The starting design is a nanobody of 120 residues, set against an HTH domain-containing protein from a Candidatus Aenigmatarchaeota archaeon. Numbering runs sequentially along each chain, not by an antibody scheme.

Target sequence: MKNNFRERILELLKSRPDGLTILDISIQLRANRNTITKYIYELSGAGVINQRRIGVAKLCSLSKYARRDK

Starting nanobody: QVQLQESGGGLVQAGGSLRLSCAASGRTDSVKVMAWFRQTPGKEREFVAAIVFKLSLTLYADSVKGRLTISRGNAKNTVSLQMNVLKPDDTAVYYCAAGSKLKEEGFKYWGQGTQVTVSS

The predicted pose of the binder on its target:
Amino acid sequence: MKNNFRERILELLKSRPDGLTILDISIQLRANRNTITKYIYELSGAGVINQRRIGVAKLCSLSKYARRDK
Amino acid sequence: QVQLQESGGGLVQAGGSLRLSCAASGRTDSVKVMAWFRQTPGKEREFVAAIVFKLSLTLYADSVKGRLTISRGNAKNTVSLQMNVLKPDDTAVYYCAAGSKLKEEGFKYWGQGTQVTVSS
């Protein structure tokens, strides 16, 4: 399988509209946490992903225009 | 600072195809995202498709997925929207938008729009 972390992150977040932490994403994709962090910062900087704080957690979710239904 | 020029709109029968183009000129260093929106009278503007240049990432509204394709044009800071299997519901003014981020407030530049009319 191709190592397409951007696409895999986006598909995962599409299925989880409540949002996930970077740790959650790394666990579910079986990927290095630092690698996921790099992609999250890249996607967040482009406005594809929002990050919001709930308590001590920082949740990643798709921005309005990045949502895609199947 | 940035001017957007759409082209390619027109009248087409249902099932037909059109190709829209949008070129950005001026101080385009800040143009990181380009997108297409559309609007019918009496309705809110609807997102259609976007491309994030640095990531080569394309995004689509559910209503158009599989029929419309956004792509980079031949010239720098140009995008195209290939529109296939057109339906009367696709009738709208199509606007090109550009900016720094894939967010509503990030789309600072807008074209004047091009009319697409799909007859039955």

From CDR2, Leu55 rests against the target's Arg6 and Glu42, Leu57 against its Leu10 and Val48, and Leu59 against its Ala66. CDR3 follows the target from a helix end at Ala46, through a short loop, to a strand at Asn50. The binder's Phe37, Phe47, Leu102 and Phe107 gather around target Tyr65. All structures and binding outcomes here come from computation, not from measurement.

If L55Y and L57K are applied to the binder, predicted binding drops sharply. Both CDR2 leucines lay against the target, and the candidate has no reliable pose. A charge beside target Leu10 and Val48 may be costly, though the tyrosine could also be responsible.

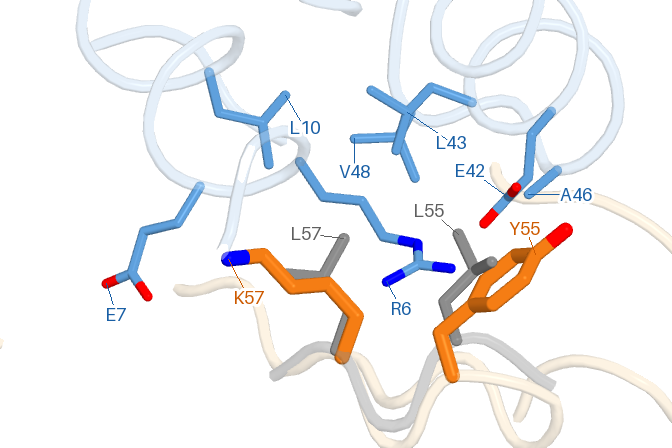
L55Y and L57K near target Arg6, Leu10, Glu42 and Val48, with old side chains gray, new ones orange and target residues blue. Each close-up shows one of several predicted models, with close polar atoms joined by dashes; the discussion ignores those that don't recur across predictions.

The K54R candidate's computed affinity seems about the same as that of the working design. Lys54 in CDR2 has no lasting partner, and arginine only grazes target Glu42, apparently too lightly for the opposite charges to matter. Lysine stays.

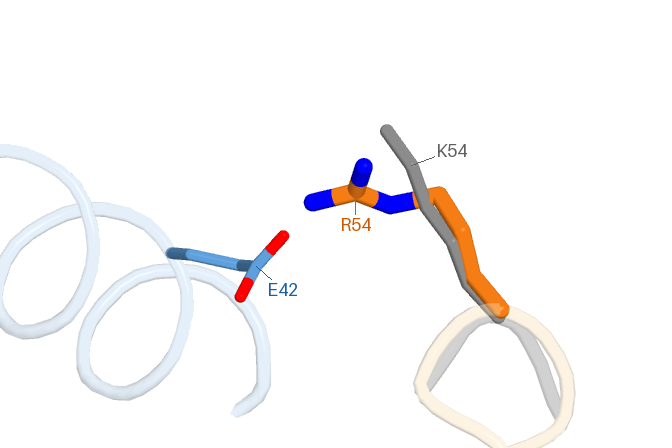
K54R beside target Glu42.

Were the binder to take on L55I and F107W, the predicted result would be a loss of binding. Ile55 keeps the leucine's partners, while Trp107 in CDR3 still lies against target Tyr65 and adds a hydrogen bond to it. Binder Glu104 settles against target Lys64, but binder Lys103 leaves target Gly47. These shifts do not clearly explain the loss.

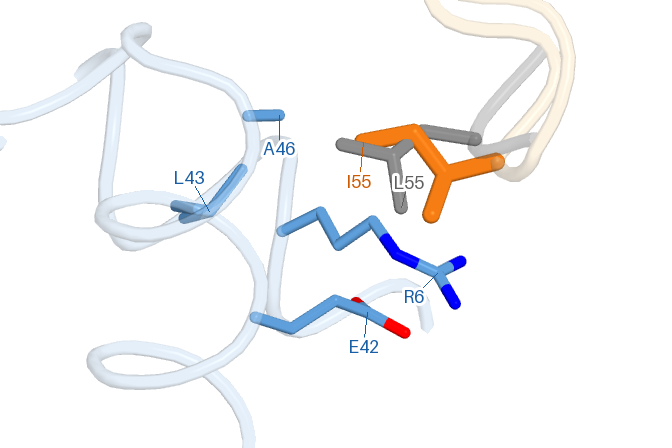
L55I among target Arg6, Glu42, Leu43 and Ala46.

The L102R candidate is likely to bind far less avidly than the working design. Leu102 makes a backbone hydrogen bond with target Ala46 and fits against target Gly47, Val48 and Tyr65. With arginine, no convincing pose emerges, suggesting that this largely nonpolar site cannot accommodate a long, charged side chain.

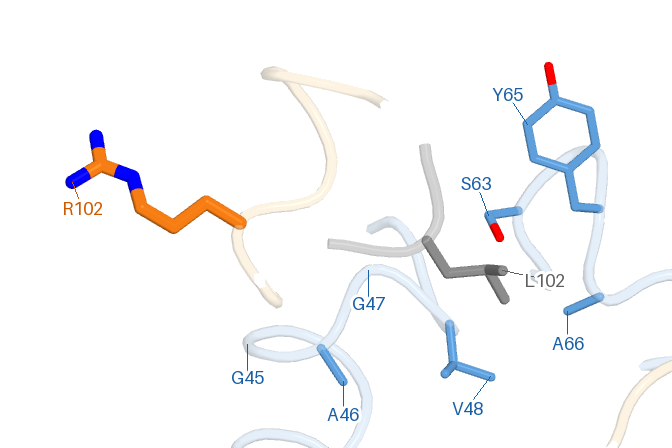
L102R, overlaid on the earlier pose, by target Ala46, Val48 and Tyr65.

For L55E with L102T, modelled binding deteriorates severely, and the binder's placement becomes uncertain. Glutamate brings a negative charge to a position touching target Glu42, while threonine puts a polar, branched group near target Val48. Either could be at fault.

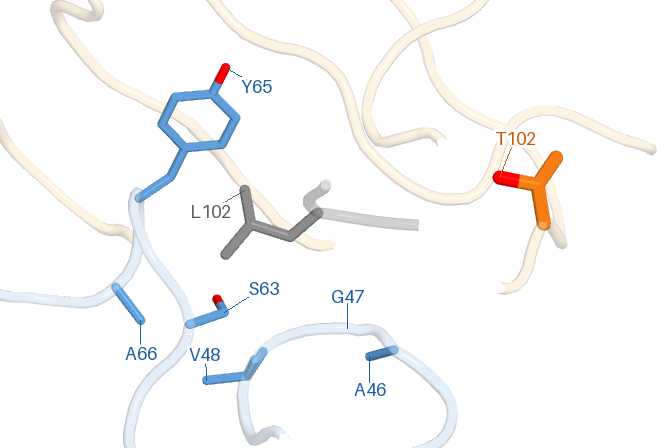
L102T, overlaid on the earlier pose, by target Ala46, Val48 and Tyr65.

With L57Y, the binder is expected to bind less tightly. Tyrosine reaches the same target residues as leucine, Leu10 and Val48, so no missing contact accounts for the result. A flat ring with a hydroxyl may simply suit this aliphatic patch less well.

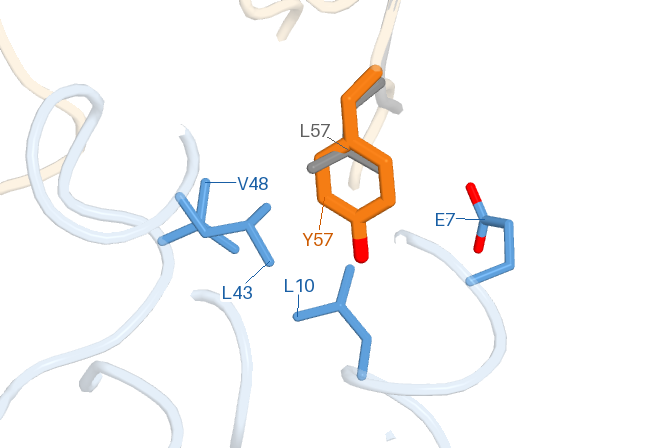
L57Y near target Leu10, Leu43 and Val48.

If K101W and L102Y are introduced together, computed binding falls steeply. Lys101 lay against target Ala46, and Leu102 reached across to target Val48 and Tyr65. With large rings at these adjacent CDR3 positions, no dependable pose is found, and their effects cannot be separated.

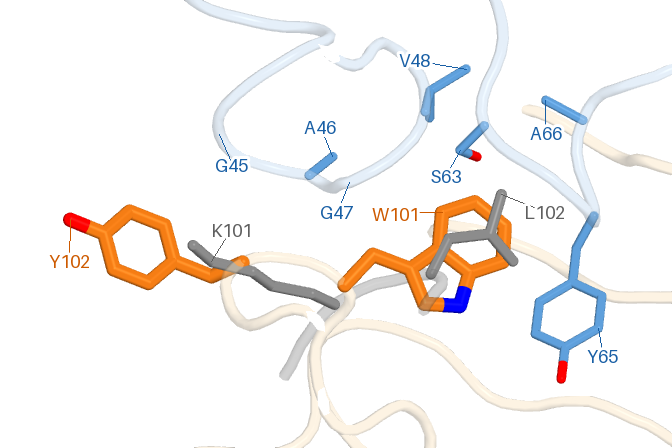
L102Y and K101W, overlaid on the earlier pose, around target Ala46, Val48 and Tyr65.

The L102A candidate's predicted affinity appears higher than that of the working design. Alanine gives up the leucine's side-chain contacts but preserves the backbone hydrogen bond with target Ala46, and binder Leu59 now touches target Tyr65. Perhaps leucine's particular shape was an imperfect fit. L102A enters the working design.

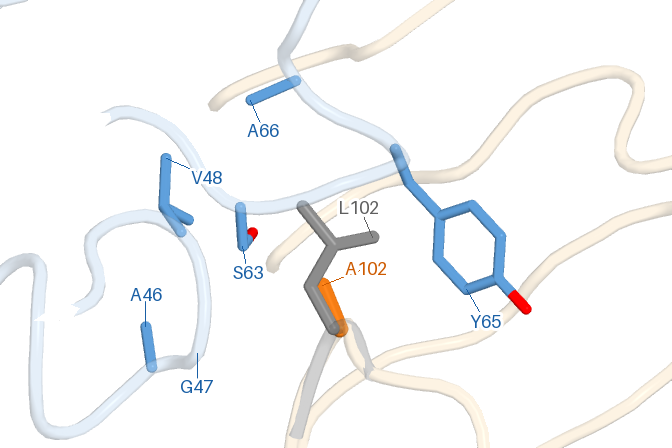
L102A by target Ala46, Gly47, Val48 and Tyr65.

Were the binder to acquire A102P and K103R, a large loss of binding would be expected. Pro102 touches target Gly47 and Val48, but the backbone bond with target Ala46 disappears. Arg103 retains the lysine's hydrogen bond to target Asn50 while losing contact with target Gly47. Proline has no backbone NH to donate, making it the likelier cause.

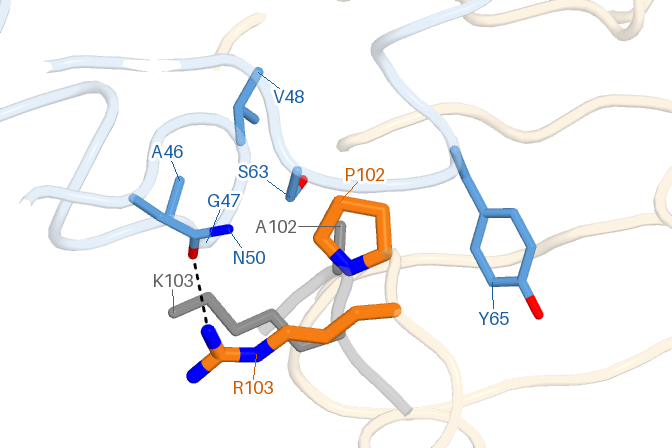
A102P and K103R along target Ala46, Gly47, Val48 and Asn50.

K54R, now on the Ala102 background, is likely to bind about as well as the working design. Again, arginine merely brushes target Glu42 where lysine had no steady contact. The position seems peripheral, and the working design is unchanged.

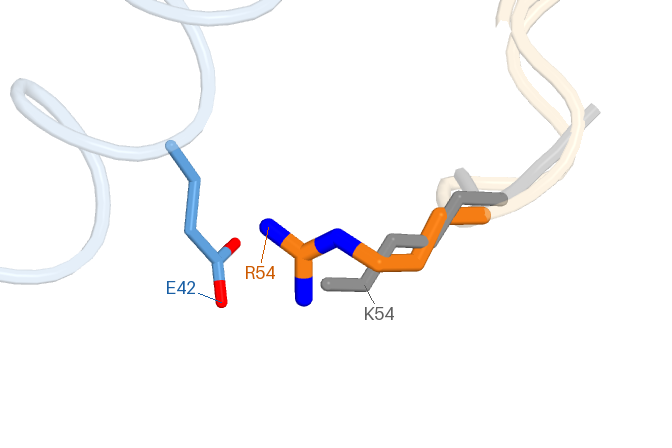
K54R next to target Glu42.

For L57R with K101R, predicted binding deteriorates greatly, leaving no trustworthy pose. Arg101 conserves the charge of the lysine beside target Ala46. Arg57 is the more drastic mutation, placing a charge where leucine met target Leu10 and Val48, but it is not tested alone.

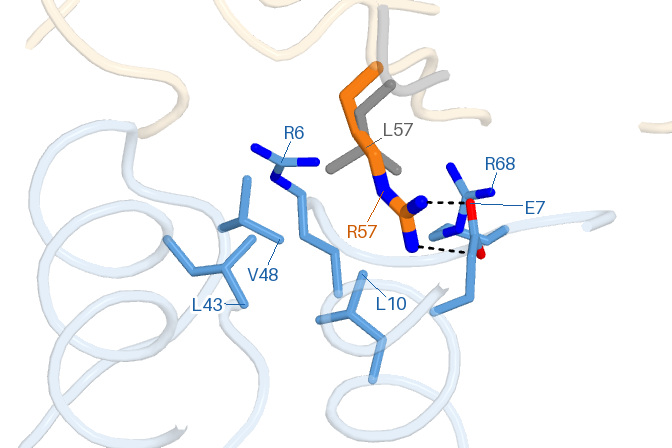
L57R near target Arg6, Leu10, Val48 and Arg68.

With K103R and E104P, the binder is expected to bind more tightly. Position 103 loses its hydrogen bond to target Asn50 and only skims target Gly47 and Tyr65. Position 104 trades a salt bridge with target Lys64 for contact with target Tyr65, and framework Asp62 gains a backbone hydrogen bond to target Asp69. Proline may stiffen CDR3 usefully while covering the tyrosine, although the gain belongs to the pair. Both mutations are carried forward.

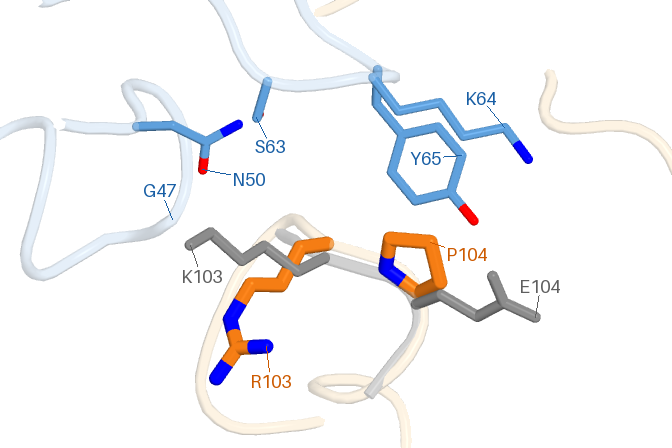
K103R and E104P by target Gly47, Asn50, Lys64 and Tyr65.

If K54R and A102F are applied, modelled binding goes up. Arg54 still only grazes target Glu42. Phe102 keeps the backbone bond with target Ala46, adds a backbone hydrogen bond to target Ser63, and nestles against target Val48, Tyr65 and Ala66.

The surrounding interface shifts too. Binder Arg103 settles on target Gly47 and bonds to the backbone of target Ile49, and framework Asp62 forms a salt bridge with target Lys14. Binder Leu57 leaves target Val48, while binder Leu59 leaves target Tyr65 and Ala66. Since K54R alone made little difference, phenylalanine probably drives the gain, its ring fitting the site better than leucine or alanine. Both mutations join the working design.

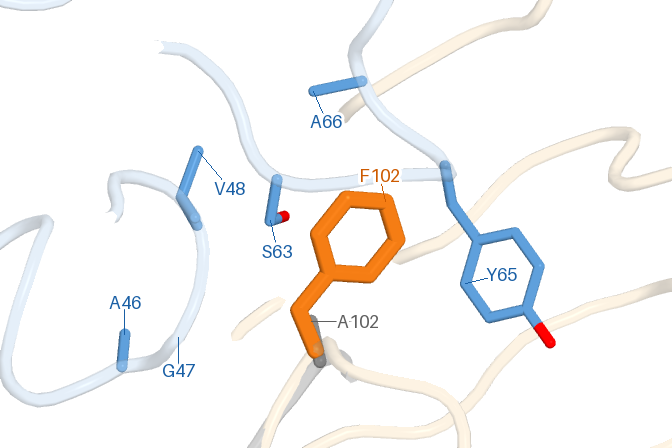
A102F among target Ala46, Val48, Ser63, Tyr65 and Ala66.

The L55D and F107A candidate's computed affinity seems far lower than that of the working design. Aspartate replaces a leucine touching target Arg6 and Glu42, and alanine removes a ring from target Tyr65. No reliable pose remains, and either charge repulsion or lost nonpolar contact could be the reason.

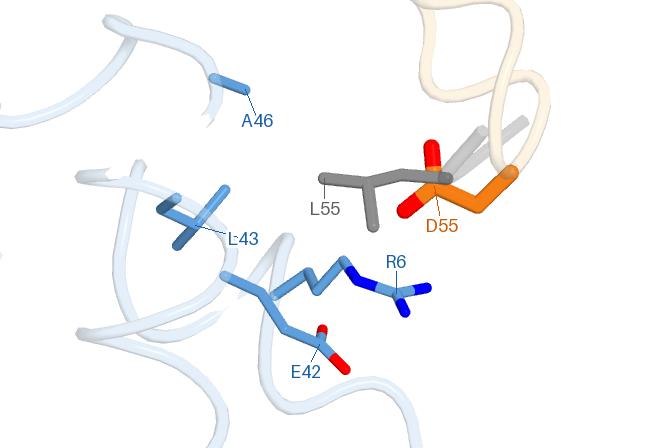
L55D, overlaid on the earlier pose, near target Arg6 and Glu42.

Were the binder to take on R103S and F107G, the predicted result would be a major loss of binding. Arg103 hydrogen-bonded to the target's strand at Ile49 and Asn50, and Phe107 lay against target Tyr65. Neither small replacement holds a contact. Framework Phe37 also loses target Tyr65, and binder Lys101 loses its bond to the backbone of target Gly45, suggesting a broader loosening.

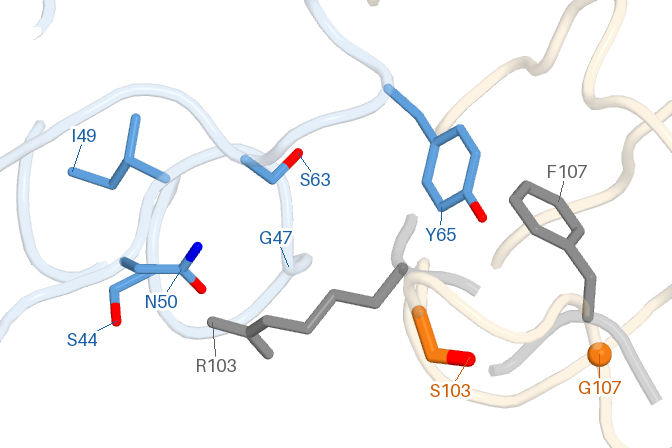
R103S and F107G with target Ile49, Asn50 and Tyr65.

The L59D candidate is likely to bind much less avidly than the working design. Leu59 now rests on target Val48, and with aspartate the pose becomes uncertain. A carboxylate pressed against valine would probably shed water without finding a polar partner.

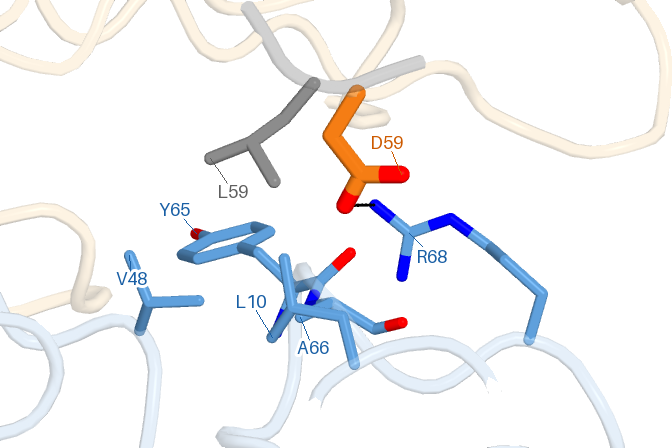
L59D near target Leu10, Val48, Tyr65 and Ala66.

For K101M with P104L, computed binding deteriorates sharply. Methionine still touches target Ala46 but cannot supply the lysine's hydrogen bond to the backbone of target Gly45. Leu104 still touches target Tyr65, yet binder Phe102 and Arg103 lose their bonds to target Ser63 and Ile49, respectively. Nonpolar contact alone appears insufficient to keep CDR3 in register.

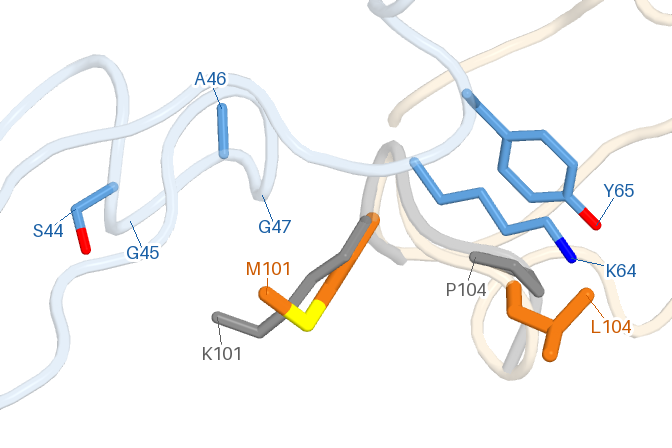
K101M and P104L by target Gly45, Ala46 and Tyr65.

With L57W and P104Y, the binder is expected to bind far less tightly. Bulky rings replace the leucine on target Leu10 and the proline on target Tyr65, and no credible pose results. Crowding at either site, or a more flexible CDR3, could explain this.

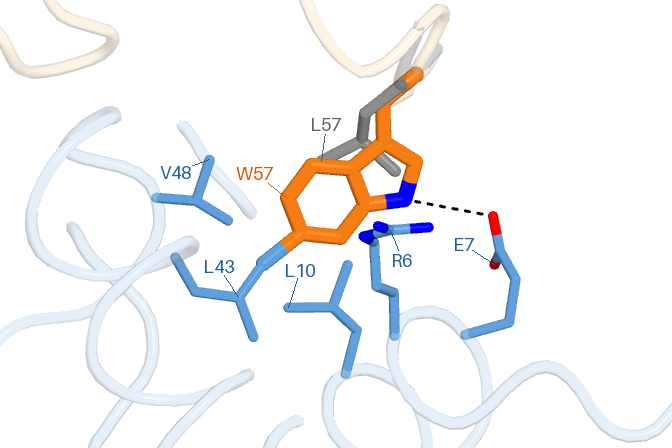
L57W near target Leu10, Leu43 and Val48.

If K101R and P104D are applied, predicted binding goes down. Arg101 bonds to the target backbone at Ser44 as well as Gly45, and Asp104 leaves target Tyr65 to bond with the backbone of target Lys64. Despite these additions, binder Phe102 and Arg103 again lose their bonds to target Ser63 and Ile49. The same losses accompanied P104L, hinting that proline organizes the loop, although position 101 changes in both candidates.

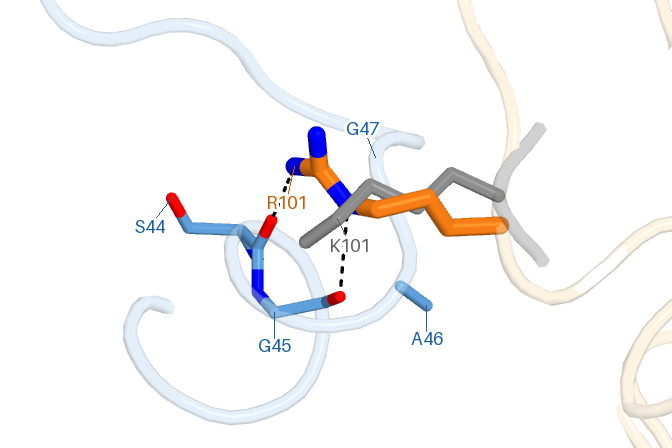
K101R by target Ser44, Gly45 and Ala46.

The best design overall carries K54R, L102F, K103R and E104P. It is predicted to bind far better than the starting nanobody, with a confidently modelled interface.

Final sequence: QVQLQESGGGLVQAGGSLRLSCAASGRTDSVKVMAWFRQTPGKEREFVAAIVFRLSLTLYADSVKGRLTISRGNAKNTVSLQMNVLKPDDTAVYYCAAGSKFRPEGFKYWGQGTQVTVSS

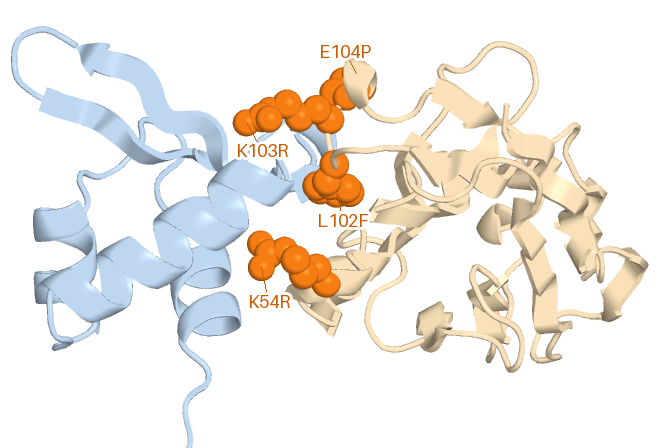
The whole final complex, with the target pale blue, the binder pale orange and side chains that differ from the start as orange spheres.

Against this target, the predictions favor a CDR3 that combines backbone hydrogen bonds with well-fitted nonpolar contact. Binder position 102 should keep its backbone bond with target Ala46 and does best as phenylalanine against target Val48, Tyr65 and Ala66. Beside it, Lys101 reaches the helix end at target Gly45, and Arg103 reaches the target's strand at Ile49 and Asn50. Binder Pro104 and Phe107, with framework Phe37 and Phe47, enclose target Tyr65.

In CDR2, the predictions favor leucines at 55, 57 and 59, while 54 accepts lysine or arginine. At the edge, framework Asp62 and Lys65 pair with target Lys14 and Glu11, though neither is tested by mutation. The clearest things to avoid are arginine at 102, aspartate at 59 and tyrosine at 57. Paired mutations also caution against charges at 55 or 57, proline at 102, shrinking 103 or 107, and replacing Pro104.